Side-chain edits in a minibinder against a Streptomyces PilZ domain-containing protein

The target was a PilZ domain-containing protein from Streptomyces.

Target sequence, possibly a single domain of the protein: MTHSNLREPSTGNTASGGPVQAGPGRAIPATDASGGKALLNPEMAARPFDFRGHGVFEREVTLPGSRGAGTMVLASITEFSPVTDDPIMGSAIVTLHSVAPQSGGTVKVRMEVRWPEDLSVRVQFMYFL

Starting minibinder, 63 residues: MRRRRSIIVVVNGQKSLSLDISGESLEEILKRIKEFLSENIKDEEIIEAFLKQARELLEEEMK

A model of the two together, with the target as the first chain:
Amino acid sequence: MTHSNLREPSTGNTASGGPVQAGPGRAIPATDASGGKALLNPEMAARPFDFRGHGVFEREVTLPGSRGAGTMVLASITEFSPVTDDPIMGSAIVTLHSVAPQSGGTVKVRMEVRWPEDLSVRVQFMYFL
Amino acid sequence: MRRRRSIIVVVNGQKSLSLDISGESLEEILKRIKEFLSENIKDEEIIEAFLKQARELLEEEMK
């Protein structure tokens, strides 16, 4: 039998095993002040997600309000200290290899942390709602 | 100088830009993103809205 409850991509916490403690997102209003053309300037969101890992690994998280597989998204990755919550500029190379929005409203991300042990990384997603 | 950071921008589900931003200024990064968006999106107002928000997000991360 298949995974009992892992068939749905929208249950990213179950499928990926990644962190569930995403920081609070922020709605980013459209910048257009056209006064009747608001449909031309959709809202955007920014959502951070924290992961731990080393080597090449994948995670899947929900992008609330995203548009499925066609979501326009920017993602950046930064090592950070889980104690101070500050970004870290260490010796590890930290890279995003792939960012793939899914039809169910999740995003798959493949990361690389070139370090022999797990480090903490934060991926910021910015996307159109 | 040691900022080993990677950015990916995805448009239309398939087209992506991948940047390794070691030593680049925020303005250089935004210019590269704008060029990529302009090749893939014709609506300049959408491009500028995206860039404004990208600037705000990246300013926080690059400090």

All structures and binding outcomes described here were computed rather than measured.

1. S6Y scored below the starting design, which remained the template, the best design so far and the basis for the next edit. Ser6, in the binder's first strand, made a backbone-to-backbone hydrogen bond with target Ile77, lay against target Thr95 and hydrogen-bonded to the backbone of target Leu96. With tyrosine there, the binder could not be placed reliably on the target. A large aromatic ring may have been hard to accommodate where the two backbones ran so close together.

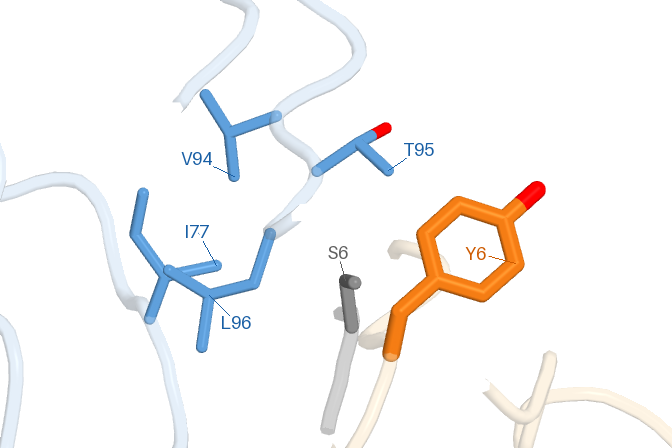
S6Y, with the old side chain in gray, the new one in orange, and target Ile77, Val94, Thr95 and Leu96 in blue. Here and below, any dashes link polar atoms that lie close in one sampled model; only those that persist from model to model count as bonds in the text.

2. F50Y scored below the template. Phe50, in the binder's second helix, rested on a nonpolar patch formed by target Met72, Leu74, Met126 and Phe128, whereas the variant had no dependable predicted arrangement. Tyrosine differs only by a hydroxyl group, which is costly to bury without a hydrogen-bond partner, and these target side chains probably had little to offer it.

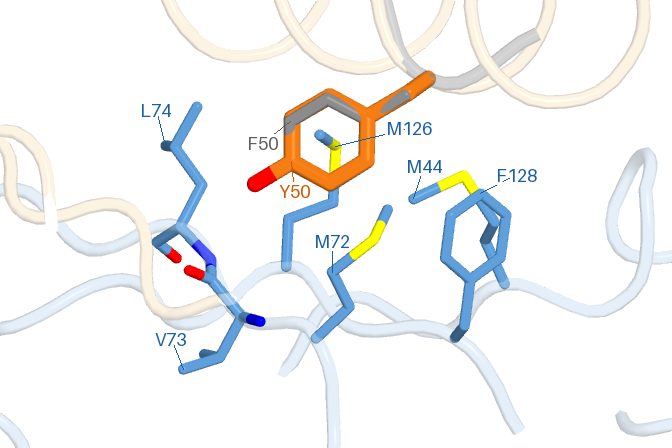
F50Y among target Met44, Met72, Val73, Leu74, Met126 and Phe128.

3. With I8L, the design scored below the template. Ile8, in the binder's first strand, paired through its backbone with target Ala75 and contacted target Leu96, His97, Ser98 and Val99. The leucine variant's position on the target was uncertain. Leucine matches isoleucine in size and is similarly nonpolar, so shape may have mattered: isoleucine branches at the beta carbon, next to the backbone, which suits an extended strand.

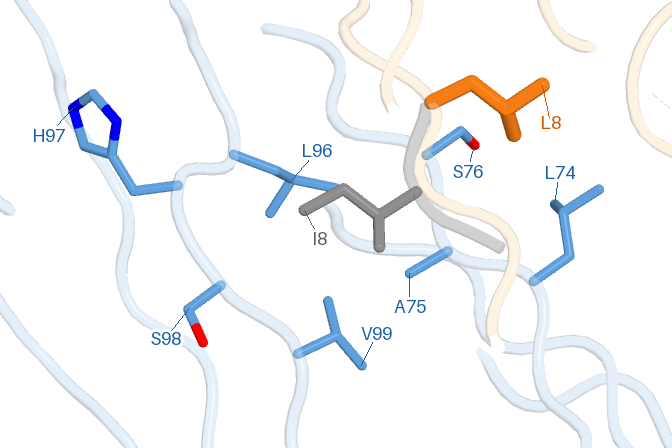
I8L, with the variant laid onto the earlier design's pose, near target Ala75, Leu96, His97, Ser98 and Val99.

4. The edit I8T also scored below the template. Threonine kept the beta branching of isoleucine but was shorter and carried a hydroxyl, and no trustworthy model of the complex emerged. Branching alone therefore seemed insufficient, and the target surface around Leu96 and Val99 probably called for nonpolar bulk as well.

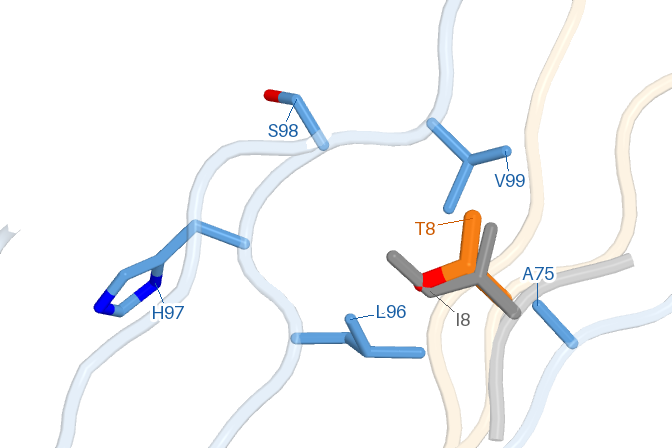
I8T beside target Ala75, Leu96, His97, Ser98 and Val99.

5. I33Y scored far below the template. Ile33, in the binder's first helix, only grazed target Leu74, and the prediction did not settle on a bound position for the variant. So slight a contact did not explain so large a drop. One possibility is that tyrosine disturbed the binder's own packing, and with it the surface presented to the target.

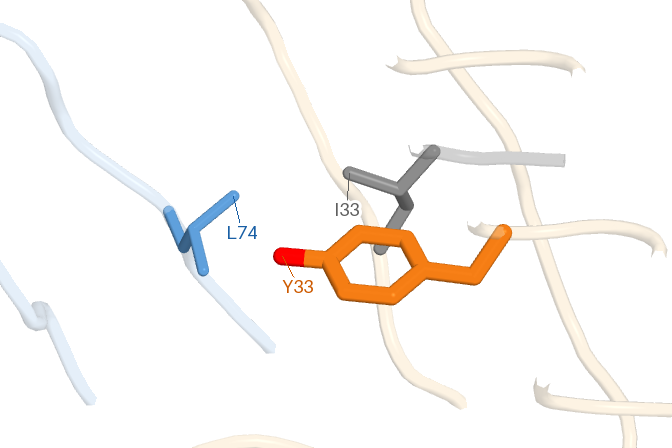
I33Y shown with target Leu74.

6. The S6K variant scored below the template. Lysine put a long, positively charged side chain at the strand position where serine had met target Ile77, Thr95 and Leu96. As with tyrosine, the modelled complex was too uncertain for new contacts to be read. These chemically different replacements were both larger than serine, which suggested a preference for a small residue.

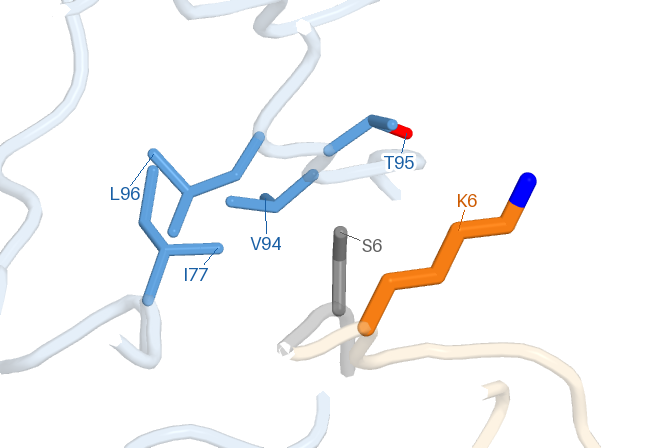
S6K next to target Ile77, Val94, Thr95 and Leu96.

7. A49T scored above the template and was carried forward. Ala49, in the binder's second helix, had scarcely reached target Met44, whereas threonine packed against both Met44 and Phe128 of the target. Its neighbours gained contacts too: binder Ile46 with target Met72, and binder Phe50 with target Met44 and Val73. The modestly larger side chain, with its methyl group, probably filled space at the edge of the nonpolar patch and helped seat the helix.

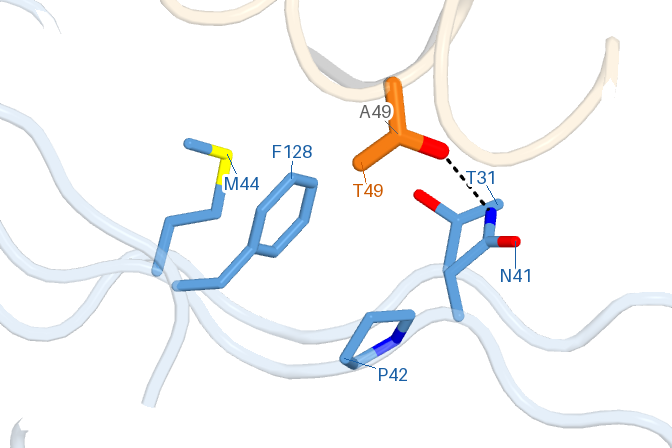
A49T with target Thr31, Asn41, Pro42, Met44 and Phe128.

8. F50V, made on the template that now carried A49T, scored far below it. The ring of binder Phe50 had spanned target Met44, Met72, Val73, Leu74, Met126 and Phe128, and with valine no convincing placement was found. Valine is nonpolar but much shorter, and it is less suited to a helix. It probably left the middle of the patch unfilled.

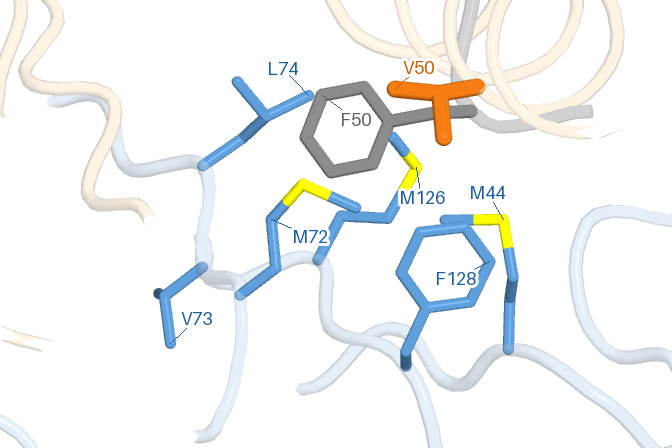
F50V facing target Met44, Met72, Val73, Leu74, Met126 and Phe128.

9. With N12P, the design scored far above the template and replaced it, so that both A49T and N12P were carried forward. Asn12, in the loop after the binder's first strand, had made no persistent contact with the target. Proline lay against target Gly70, Thr71 and Met72, where a target loop ran into a strand. Its ring offers a compact nonpolar surface and restricts the backbone, so the gain may have come from added packing, a better-ordered loop or both.

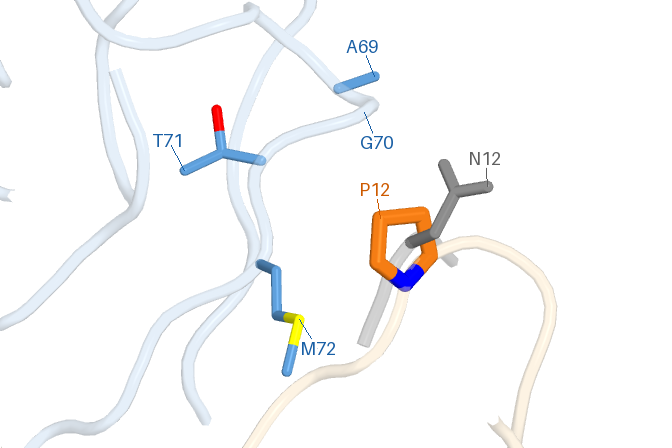
N12P alongside target Ala69, Gly70, Thr71 and Met72.

10. R4A scored about level with the template and was not kept. In this template Arg4, in the loop before the binder's first strand, only brushed target Ile93 and Val94, and alanine made no lasting contact. Removing a long, charged side chain with so little effect suggested that it added little to the predicted binding.

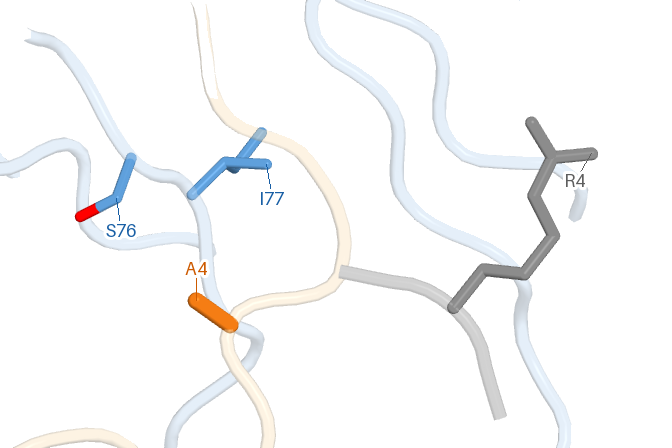
R4A, with the old binder laid onto the new pose, shown with target Ser76 and Ile77.

11. The edit S6H scored below the template. Histidine preserved the backbone pairing with target Ile77, the contact with target Thr95 and the hydrogen bond to the backbone of target Leu96. The loss appeared one residue along, where binder Ile7 no longer met target Leu74. Making room for the imidazole ring may have shifted the strand enough to loosen that neighbouring contact.

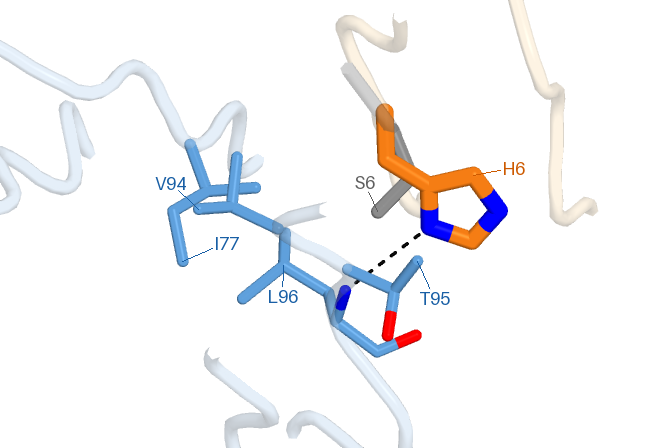
S6H near target Ile77, Val94, Thr95 and Leu96.

12. S6E scored far below the template. Glutamate likewise retained the interactions with target Ile77, Thr95 and Leu96, but binder Ile7 parted from target Leu74, and binder Val10 from target Pro101. The disturbance thus extended farther along the strand than with histidine. Extra bulk was again a plausible cause, as for every replacement of Ser6, and partly shielding a negative charge from water may have added to the cost.

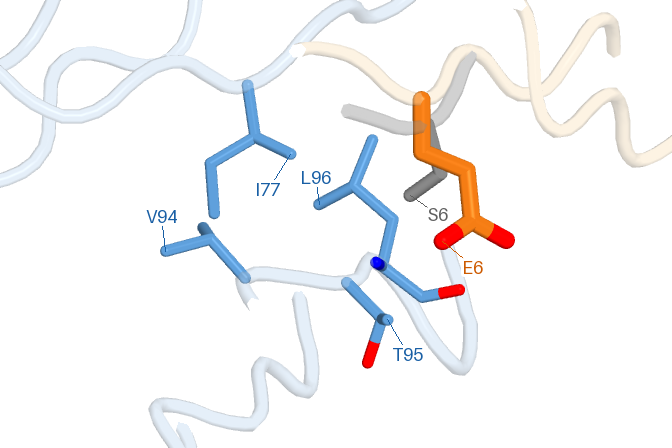
S6E beside target Ile77, Val94, Thr95 and Leu96.

13. The K52R variant scored about the same as the template, which stayed unchanged. Lys52, in the binder's second helix, made only marginal contact with target Asp32. Arginine kept the positive charge and could in principle have formed a salt bridge with that aspartate, but it held no stable contact with the target. The position appeared to be peripheral to the interface.

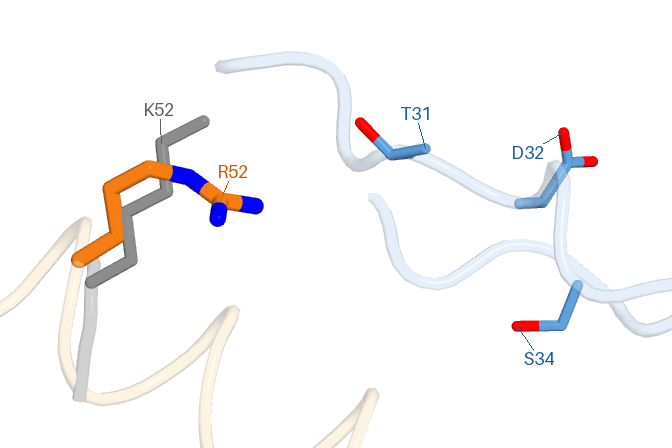
K52R shown with target Thr31, Asp32 and Ser34.

14. With L57F, the design scored far below the template. Leu57, in the binder's second helix, sat against target Gln124 and Met126. Phenylalanine kept those partners and also reached target Leu74 and Ser76, so the contacts alone did not account for the drop. The rigid ring may have crowded a region already in use, since binder Ile7 rested on the same Leu74 and Ser76. Touching more of the target did not amount to a better fit.

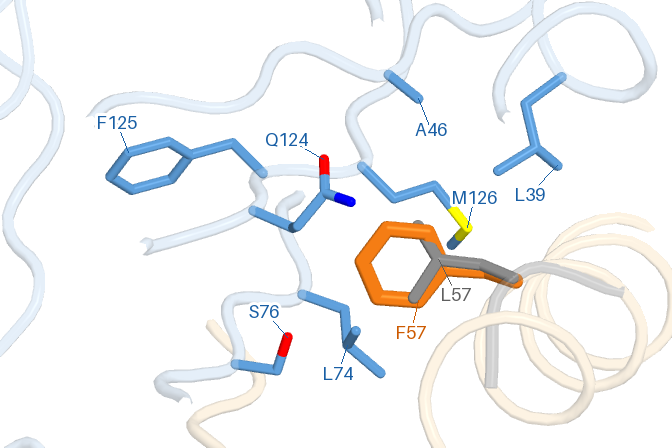
L57F, with the old binder laid onto the new pose, among target residues including Leu74, Ser76, Gln124 and Met126.

15. F50W scored far below the template. Tryptophan covered the same target patch as phenylalanine and extended to target Tyr127, but binder Ile46 lost its contact with target Met72. The larger indole may have wedged that part of the helix out of position. Together with the tyrosine and valine trials, this pointed to a site closely matched to the size and nonpolar character of a phenyl ring.

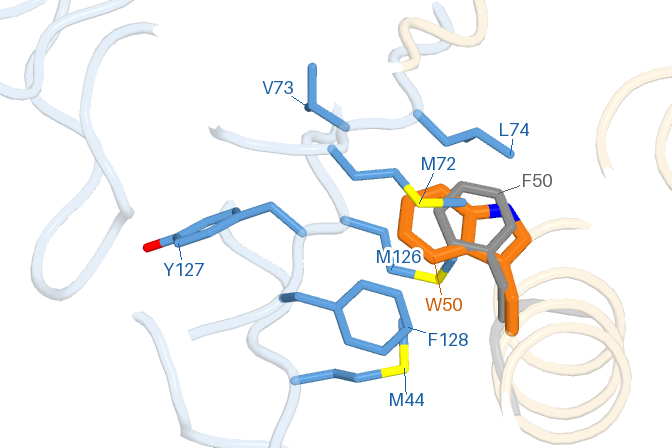
F50W against target Met44, Met72, Val73, Leu74, Met126, Tyr127 and Phe128.

16. The edit I8S scored far below the template. Serine maintained the backbone hydrogen bond with target Ala75 and still touched target Val99, but gave up target Leu96 and Ser98. Contacts also disappeared between binder Ile7 and target Leu74, binder Pro12 and target Thr71, and binder Leu57 and target Met126. Backbone pairing apparently could not compensate for a small, polar side chain, and the spread of the losses suggested that Ile8 helped position the whole binder.

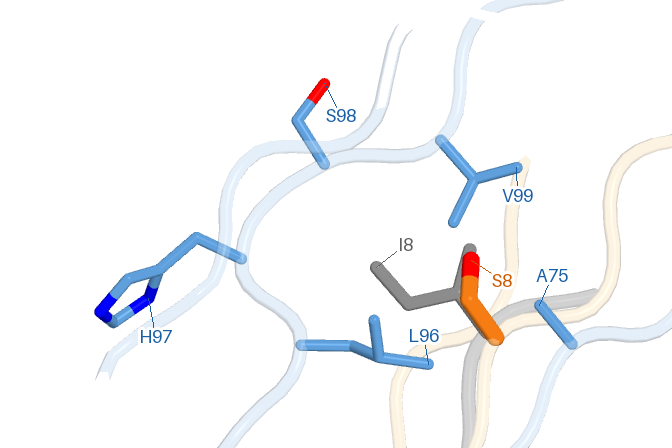
I8S next to target Ala75, Leu96, His97, Ser98 and Val99.

The best design overall was A49T+N12P. It scored far above the starting design, and its interface was predicted with confidence.

Final sequence: MRRRRSIIVVVPGQKSLSLDISGESLEEILKRIKEFLSENIKDEEIIETFLKQARELLEEEMK

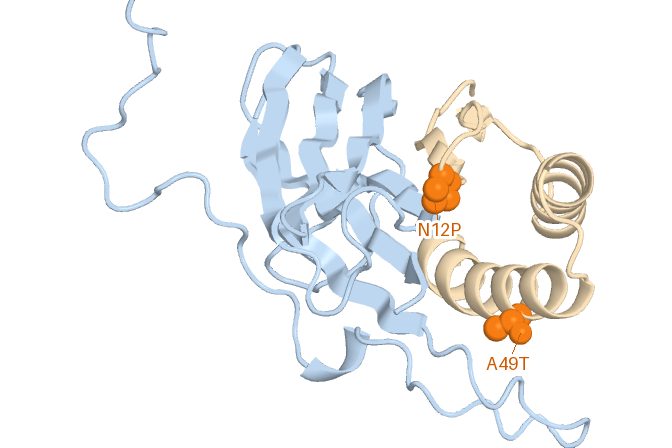
The whole final complex, with the target in pale blue, the binder in pale orange and the side chains changed by A49T+N12P as orange spheres.

The predictions favored a binder that paired a strand with the target and covered the adjoining nonpolar surface with a helix. In the strand, binder Ser6, Ile8 and Val10 formed backbone hydrogen bonds with target Ile77, Ala75 and Val73, respectively, while binder Ile7 and Val9 rested on target Leu74. Among the residues tried, position 6 did best with the small serine and position 8 with the nonpolar, beta-branched isoleucine. Just beyond the strand, proline at position 12 extended the interface to target Gly70, Thr71 and Met72.

In the binder's second helix, the predictions favored phenylalanine at position 50, over the target patch around Met72, Leu74, Met126 and Phe128. They also preferred threonine to alanine at 49, reaching target Met44 and Phe128, and leucine to phenylalanine at 57, beside target Gln124 and Met126. Binder Ile46, Gln53 and Glu61 contributed further contacts but were not varied, while the edits at positions 4 and 52 made little difference.

The changes to avoid, on this computed evidence, were larger or charged residues at binder position 6, a reshaped or more polar side chain at 8, the aromatic replacements tried at 33 and 57, and a smaller, larger or hydroxyl-bearing residue at 50. Predicted binding improved when the central residues were preserved and compact side chains added packing at their margins.